# Reviewing a minibinder against a CCL2-like lectin domain

The target is a CCL2-like lectin domain-containing protein from Agaricomycetes fungi, and the sequence used may be just one domain of it. Its binding site is mostly loops, with an exposed tryptophan on a strand. The binder is an 89-residue miniprotein. All structures and binding outcomes here are predictions from modelled interfaces, not measurements.

Target sequence: MPVSTHPTHHHTHTLKNPKEMSKPAPGTYKIINRVLSVNDKRLAITANAEGKAATVTEESSSNTAQQWVIADFDSNTQSMAPIARPSLQAAWGSGFMTVLPAHSYVWTIRETDAGVTIQDGGRTVFWGLANASENSQVTIGAGTSDVQQKWVLMRVA

Starting binder: MRLTYDPEDYLAQARRAAPDRSEEELRAAGEEVVRRIEESFDATGERAASGEVGELEFHAAYDEEEDVVRVSMHRPGSANHIYVFLREV

Here is the predicted structure of the unmutated complex.
Amino acid sequence: MPVSTHPTHHHTHTLKNPKEMSKPAPGTYKIINRVLSVNDKRLAITANAEGKAATVTEESSSNTAQQWVIADFDSNTQSMAPIARPSLQAAWGSGFMTVLPAHSYVWTIRETDAGVTIQDGGRTVFWGLANASENSQVTIGAGTSDVQQKWVLMRVA
Amino acid sequence: MRLTYDPEDYLAQARRAAPDRSEEELRAAGEEVVRRIEESFDATGERAASGEVGELEFHAAYDEEEDVVRVSMHRPGSANHIYVFLREV
């Protein structure tokens, strides 16, 4: 008998259910939409001026405005800050993710089988894109079946 | 559809989110938010709703796993959010 209890060829019973979704480890990340642009480019969340909605732009290793520090706020929620402006945070503007002075703004960030979701602290809405296009604003809105509300976290540091 | 919530749990959070408002105003806002959610669910057939009551922006989404409607409310730009659960009566 193998040391393992079952051969791997017929692990039909072991499909993992997405039940307890993991949160990201603290670190610096790029946040890339699961949908590519019409030109097949990765779209990364980009910090703009204080008080302005964040947008997505073509992912670039040289664009530090695409880098976000994710840290634990409590056991269930995280904070997010643009790396170049640590006194600011990703905050909830009216319908859009907006960069504002830090004030304990929190998000619920979870990995699922379809990608990462980013929700408010009450898990009522989702970050997404209305259009997978350069300079589209990051929306905060009701959940949909669209993959435009799913993200990939690329760890930078 | 009729939805109910814990008004004292809501009010405790609402006092932190809008300390400049009276208890009467806050209770009225909570009741109006629930009414707007009920109306939206009935009118659209969707299990999500959003809107504003006074300066409070609200969002509601049905959570199938917990069989509750999750509601968040906040003033634009505020970090002091109100989170409540609604249940069908």
């Amino acid at each position: 008998m193998p040391v393992s209890t079952h051969p791997t060829h017929h692990h039909t019973h072991t499909l993992k259910n997405p039940k307890e979704m993991s949160k990201p480890a603290p670190g610096t990340y790029k946040i890339i939409n699961r949908v590519l642009s019409v030109n097949d480019k990765r779209l990364a969340i980009t910090a703009n001026a204080e008080g302005k909605a964040a947008t997505v732009t073509e992912e670039s290793s040289s664009n530090t405005a695409q880098q976000w520090v994710i840290a634990d706020f409590d056991s269930n929620t995280q904070s997010m800050a643009p790396i170049a402006r640590p006194s600011l945070q990703a905050a909830w503007g009216s319908g859009f993710m907006t960069v504002l002075p830090a004030h304990s703004y929190v998000w619920t960030i979870r990995e699922t089988d379809a990608g990462v979701t980013i929700q408010d602290g009450g898990r009522t809405v989702f970050w997404g894109l209305a259009n997978a296009s350069e300079n589209s604003q990051v929306t905060i809105g009701a959940g949909t079946s669209d993959v435009q509300q799913k993200w990939v976290l690329m760890r930078v540091a | 559809m009729r939805l109910t919530y814990d008004p004292e749990d809501y009010l405790a959070q609402a006092r932190r989110a809008a300390p400049d408002r009276s208890e009467e105003e806050l209770r009225a806002a909570g009741e109006e938010v629930v009414r707007r959610i009920e109306e939206s669910f009935d009118a659209t057939g969707e299990r999500a709703a959003s809107g504003e009551v006074g300066e409070l922006e609200f969002h509601a989404a049905y959570d199938e796993e917990e069989d509750v409607v999750r509601v968040s409310m906040h003033r634009p730009g505020s970090a002091n959010h109100i989170y409540v659960f609604l249940r069908e009566v």

The starting binder sets His59, His74 and His81 against the target's Trp92. Its Ala61, Arg70, Ser72 and Tyr83 meet the target loop from Gly121 to Thr124, while its Gly77 and Ala79 reach the target's Tyr105. This design is the first running best, and each variant is built on the running best of the moment.

## Histidine 81 to phenylalanine, tyrosine 83 to histidine

Here replacing histidine 81 with phenylalanine and tyrosine 83 with histidine lowers predicted binding. Loop residue 81 still rests on the target's Trp92, and strand residue 83 still covers its Gly121 and Gly122. The binder's Ser72 even gains a hydrogen bond to the target's Asp120. These contacts do not explain the loss, and neither replacement can be blamed alone.

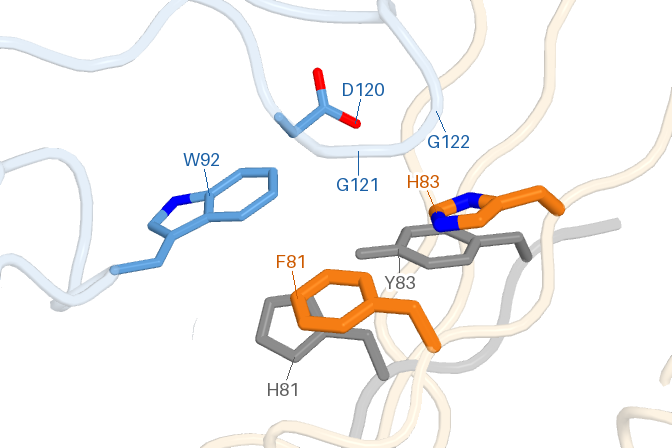
Histidine 81 to phenylalanine and tyrosine 83 to histidine near target Trp92, Asp120, Gly121 and Gly122, with old side chains gray, new ones orange and target residues blue. These views use one predicted model apiece and draw its polar contacts as dashes; the description keeps to bonds found in a majority of the models.

## Glutamate 57 to threonine, serine 78 to leucine

Predicted binding for the variant taking glutamate 57 to threonine and serine 78 to leucine seems far weaker than for the running best. Glu57, on the second strand, only grazes the target from Trp92 to Gly95, and loop residue Ser78 brushes the target's Tyr105. With both replaced, no reliable bound arrangement emerges. Lost reach at 57 or added bulk at 78 could be responsible.

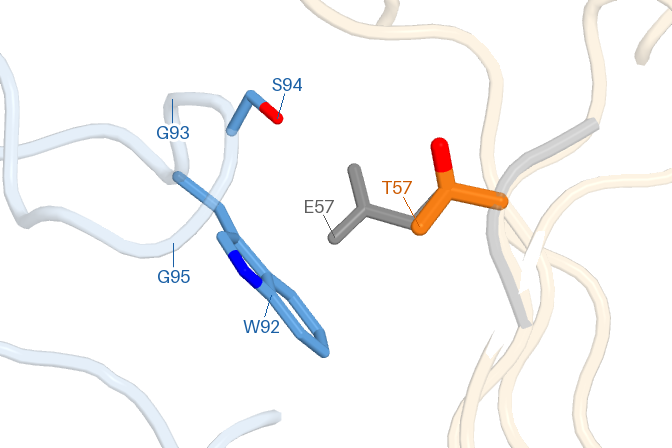
Glutamate 57 to threonine, laid onto the earlier pose, beside target Trp92, Gly93, Ser94 and Gly95.

## Serine 72 to arginine, alanine 79 to leucine

The variant changing serine 72 to arginine and alanine 79 to leucine is expected to bind much more weakly than the running best. Ser72, on the third strand, hydrogen-bonds to the target's Thr124, and loop residue Ala79 nestles against its His103 and Tyr105. The variant has no dependable placement, perhaps because larger side chains crowd one or both spots.

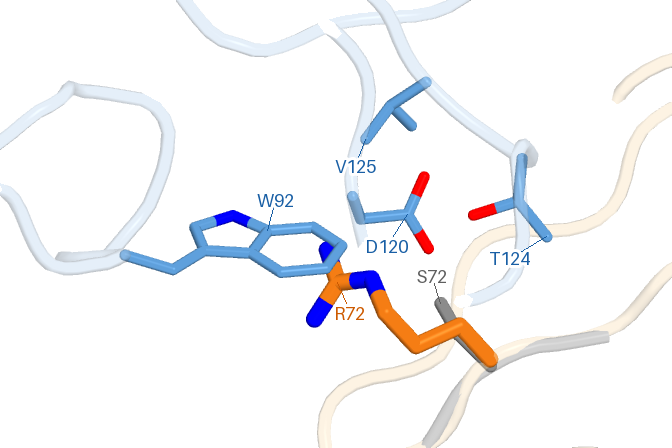
Serine 72 to arginine, laid onto the earlier pose, with target Trp92, Asp120, Thr124 and Val125.

## Tyrosine 83 to valine

For tyrosine 83 to valine, the computed binding is weaker than that of the running best. Tyrosine lies over the target's Gly121 and Gly122, whose lack of side chains leaves backbone open to a flat ring. Short, branched valine probably cannot cover that surface, and the binder's position becomes uncertain.

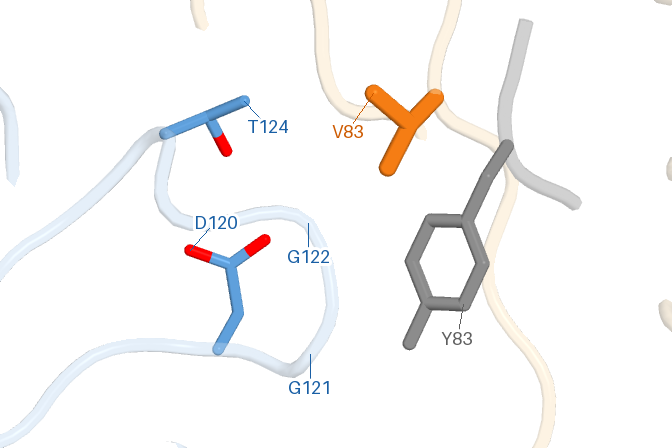
Tyrosine 83 to valine near target Asp120, Gly121, Gly122 and Thr124.

## Tyrosine 83 to serine

Here tyrosine 83 to serine reduces predicted binding. The binder stays docked, but serine only skims the target's Gly122, suggesting that a hydroxyl without the ring falls short. A new hydrogen bond from the binder's His74 to the backbone of the target's Gly93 does not make up the difference.

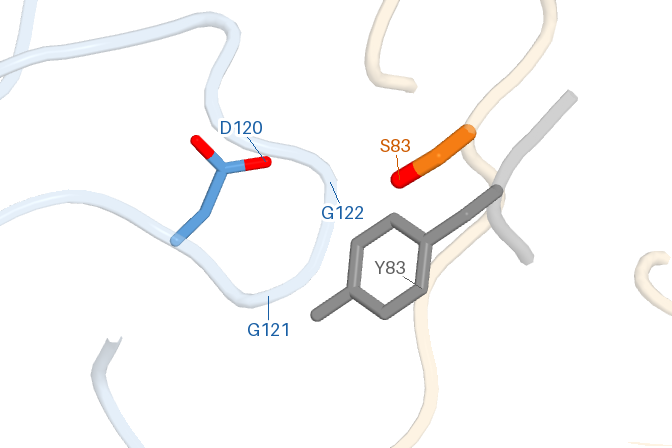
Tyrosine 83 to serine near target Asp120, Gly121 and Gly122.

## Tyrosine 83 to leucine

Modelled binding strength for the tyrosine 83 to leucine variant seems far lower than for the running best. The ring's contact with the target's glycines gives way to an unresolved docking. Leucine is neither flat nor polar, so hydrophobic bulk alone appears a poor match for exposed backbone.

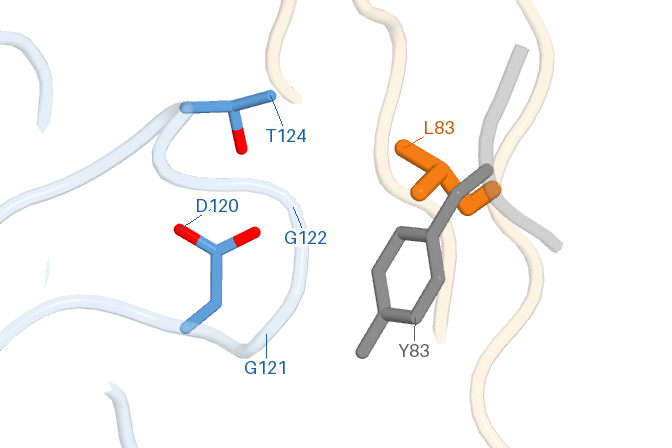
Tyrosine 83 to leucine near target Asp120, Gly121, Gly122 and Thr124.

## Tyrosine 83 to phenylalanine

The tyrosine 83 to phenylalanine variant is predicted to show much weaker binding than the running best. Only the hydroxyl is removed, yet the binder no longer settles convincingly on the target. Tyr83 shows no hydrogen bond in the starting model, so its contacts do not account for this. Taken with serine, the result suggests that ring and hydroxyl are needed together.

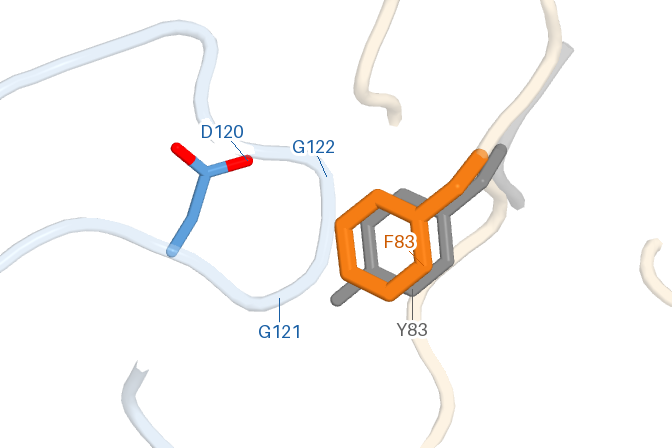
Tyrosine 83 to phenylalanine near target Asp120, Gly121 and Gly122.

## Serine 72 to proline

With serine 72 to proline, computed binding falls far below that of the running best, and no trustworthy complex forms. Proline lacks a hydroxyl to offer the target's Thr124. It also lacks the backbone NH used in strand pairing, so the damage may extend to the binder's own sheet.

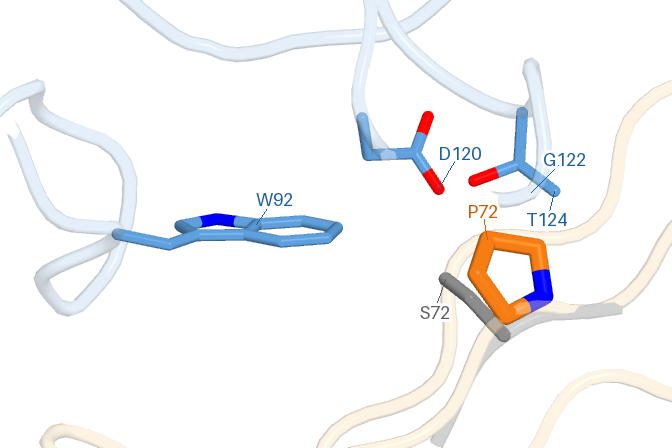
Serine 72 to proline, laid onto the earlier pose, with target Trp92, Asp120, Gly122 and Thr124.

## Alanine 79 to arginine

Here alanine 79 to arginine sharply lowers predicted binding. Alanine's methyl group fits against the target's His103 and Tyr105, whereas the arginine variant finds no clear seat. Limited room is a plausible reason and agrees with the earlier paired leucine replacement, though charge may contribute too.

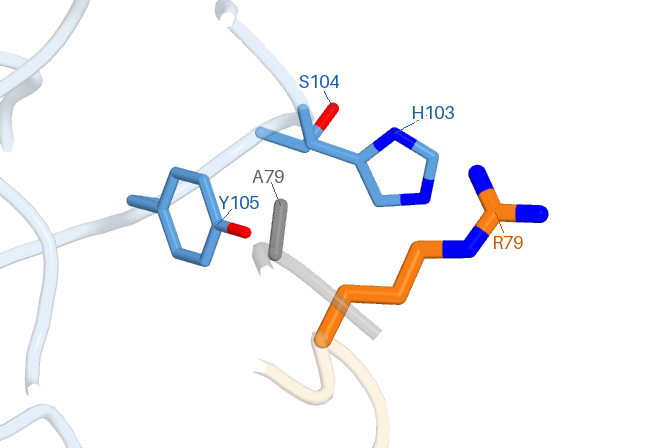
Alanine 79 to arginine beside target His103, Ser104 and Tyr105.

## Valine 71 to isoleucine, tyrosine 83 to glutamate

Predicted binding for the variant combining valine 71 to isoleucine with tyrosine 83 to glutamate seems far weaker than for the running best. Val71, on the third strand, has only marginal contact with the target's Thr124. Glutamate removes the ring at 83 and may bring negative charge near the target's Asp120. The docking becomes unreliable, as with several other replacements at 83, but isoleucine's share is unknown.

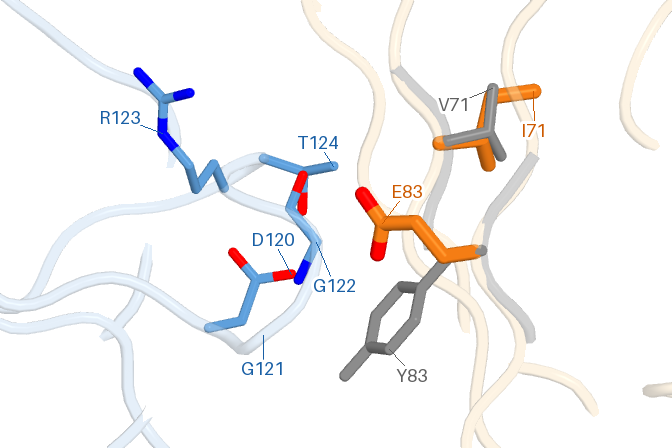
Valine 71 to isoleucine and tyrosine 83 to glutamate, laid onto the earlier pose, with target Asp120 through Thr124.

## Proline 7 to leucine, alanine 48 to glutamate

The variant changing proline 7 to leucine and alanine 48 to glutamate is expected to bind much more strongly than the running best, and it takes over that role. Position 7, in the first helix, makes no lasting target contact before or after. On the first strand, Glu48 lies against the target's Ala142, which alanine hardly reaches.

Elsewhere the binder's Glu57 now hydrogen-bonds to the target's Ser94 and its Pro76 meets the target's Gly93, while its Ala61 leaves the target's Thr124. The binder may be seated differently, or leucine may steady the helix. Neither replacement can take sole credit, and both carry forward.

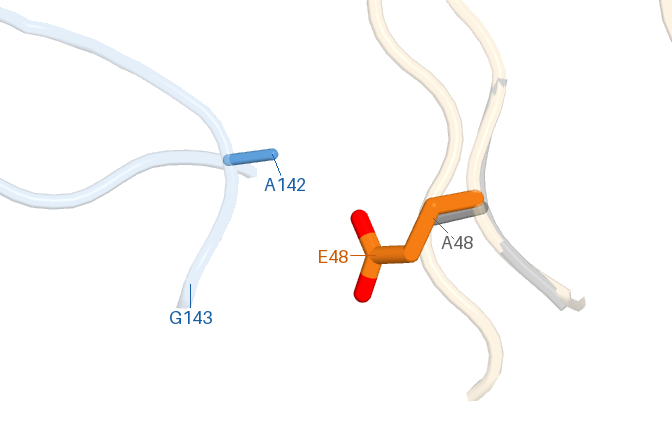
Alanine 48 to glutamate, with the old binder laid onto the new pose, near target Ala142 and Gly143.

## Arginine 70 to asparagine

For arginine 70 to asparagine, computed binding is far weaker than that of the running best. Arg70, on the third strand, lies against the target's Arg123 despite their shared positive charge. Asparagine removes the repulsion but makes only glancing contact with the target's Gly122, Arg123 and Thr124. Arginines can stack through their flat ends, and the long side chain's contact seems to outweigh the charge penalty.

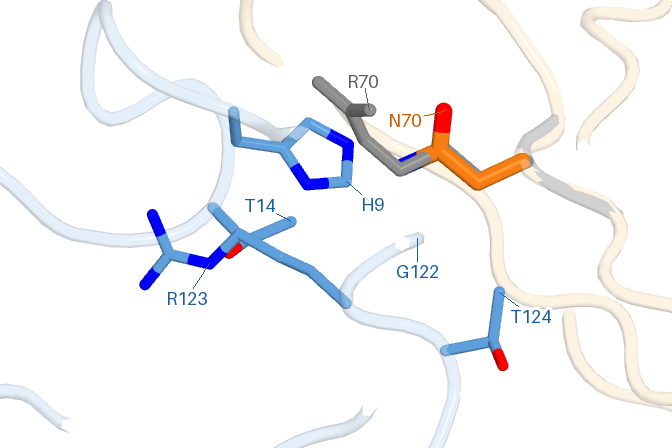
Arginine 70 to asparagine, with the old binder laid onto the new pose, among target His9, Thr14, Gly122, Arg123 and Thr124.

## Histidine 81 to valine

Here histidine 81 to valine raises predicted binding, and the variant becomes the running best. Valine keeps the contact with the target's Trp92, offering its ring a compact nonpolar partner. The binder's Tyr83 also gains hydrogen bonds to the target's Asp120 and the backbone of its Gly122. The smaller residue may let tyrosine settle closer, something the earlier phenylalanine at 81 would be unlikely to allow.

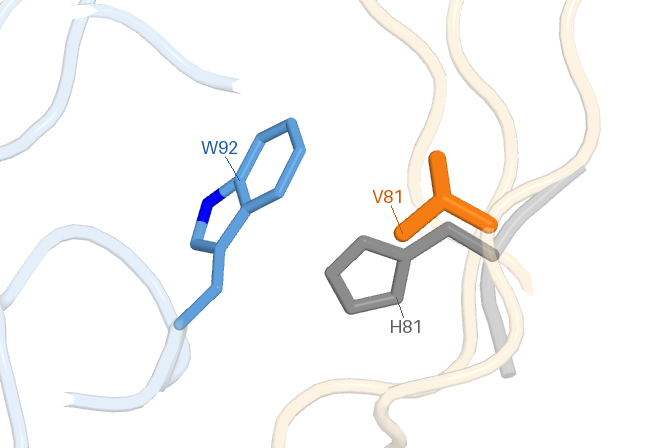
Histidine 81 to valine beside target Trp92.

## Phenylalanine 58 to tryptophan, asparagine 80 to histidine

Modelled binding for the variant with phenylalanine 58 to tryptophan and asparagine 80 to histidine seems about level with the running best. Strand position 58 stays out of the interface, and loop residue His80 adds only a faint touch on the target's His103. Both appear peripheral, and neither replacement is kept.

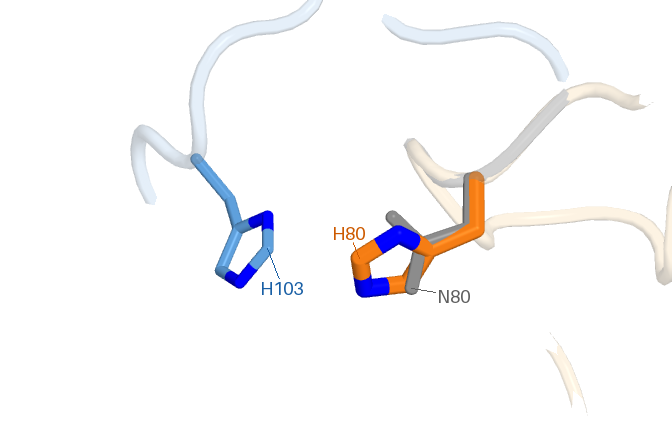
Asparagine 80 to histidine near target His103.

## Glutamate 48 to valine

The glutamate 48 to valine variant is predicted to bind on par with the running best, which stays unchanged. Valine gives up the contact with the target's Ala142 at little apparent cost. That contact and glutamate's charge are therefore unlikely to explain the earlier gain from the replacements at 7 and 48.

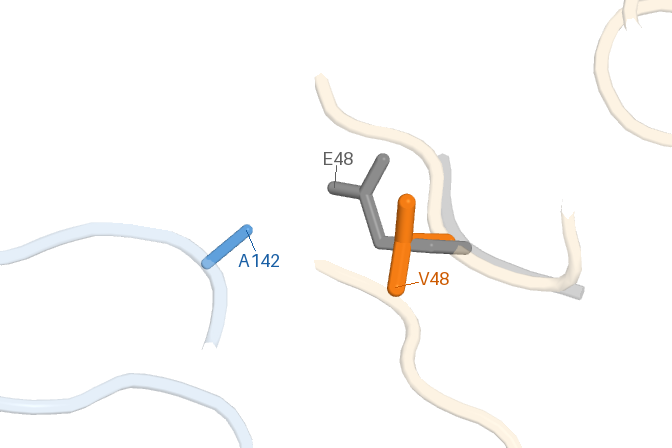
Glutamate 48 to valine near target Ala142.

## Histidine 74 to tryptophan

With histidine 74 to tryptophan, computed binding is far weaker than that of the running best. His74, on the third strand, rests on the target's Trp92, but the variant cannot be placed with confidence. The larger double ring probably overfills a space shared with the binder's His59 and Val81.

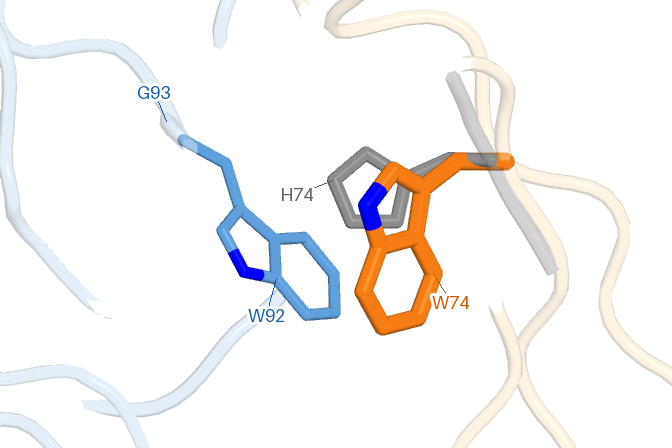
Histidine 74 to tryptophan, laid onto the earlier pose, beside target Trp92 and Gly93.

## The resulting design

The best design overall carries proline 7 to leucine, alanine 48 to glutamate and histidine 81 to valine. It is predicted to bind far better than the start, with a confidently modelled interface.

Final binder: MRLTYDLEDYLAQARRAAPDRSEEELRAAGEEVVRRIEESFDATGEREASGEVGELEFHAAYDEEEDVVRVSMHRPGSANVIYVFLREV

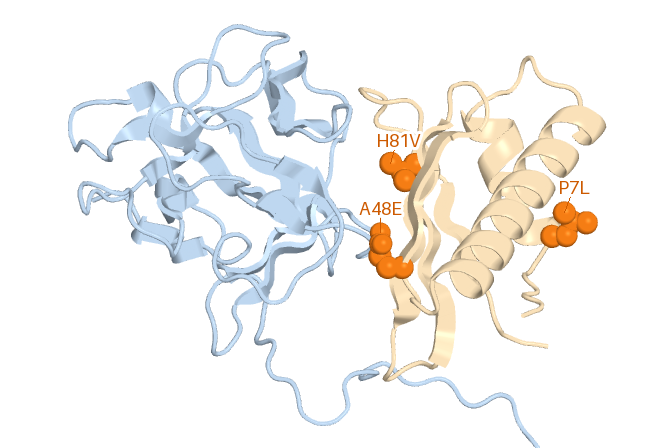
The whole final complex, with the target pale blue, the binder pale orange and side chains that differ from the start as orange spheres.

## What this target wants

The predictions favor modest side chains around the target's Trp92, supplied by the binder's His59, Ser72, His74 and Val81. Along the target's Asp120 to Thr124 loop, they favor tyrosine at binder position 83, whose ring covers the glycines while it hydrogen-bonds to Asp120 and the backbone. Serine at 72 pairs with the target's Thr124, and the long arginine at 70 is worth keeping against its Arg123.

At the edges, the binder's Glu57 bonds to the target's Ser94, its Gly77 backbone bonds to Trp92 and Tyr105, and its small Ala79 fits against Tyr105. Leu7 is worth retaining alongside either glutamate or valine at 48, while positions 58 and 80 look tolerant. The predictions argue against bulk at 74 or 79, proline at 72, shortening 70 to asparagine merely to remove a like charge, and giving up either the ring or the hydroxyl of Tyr83.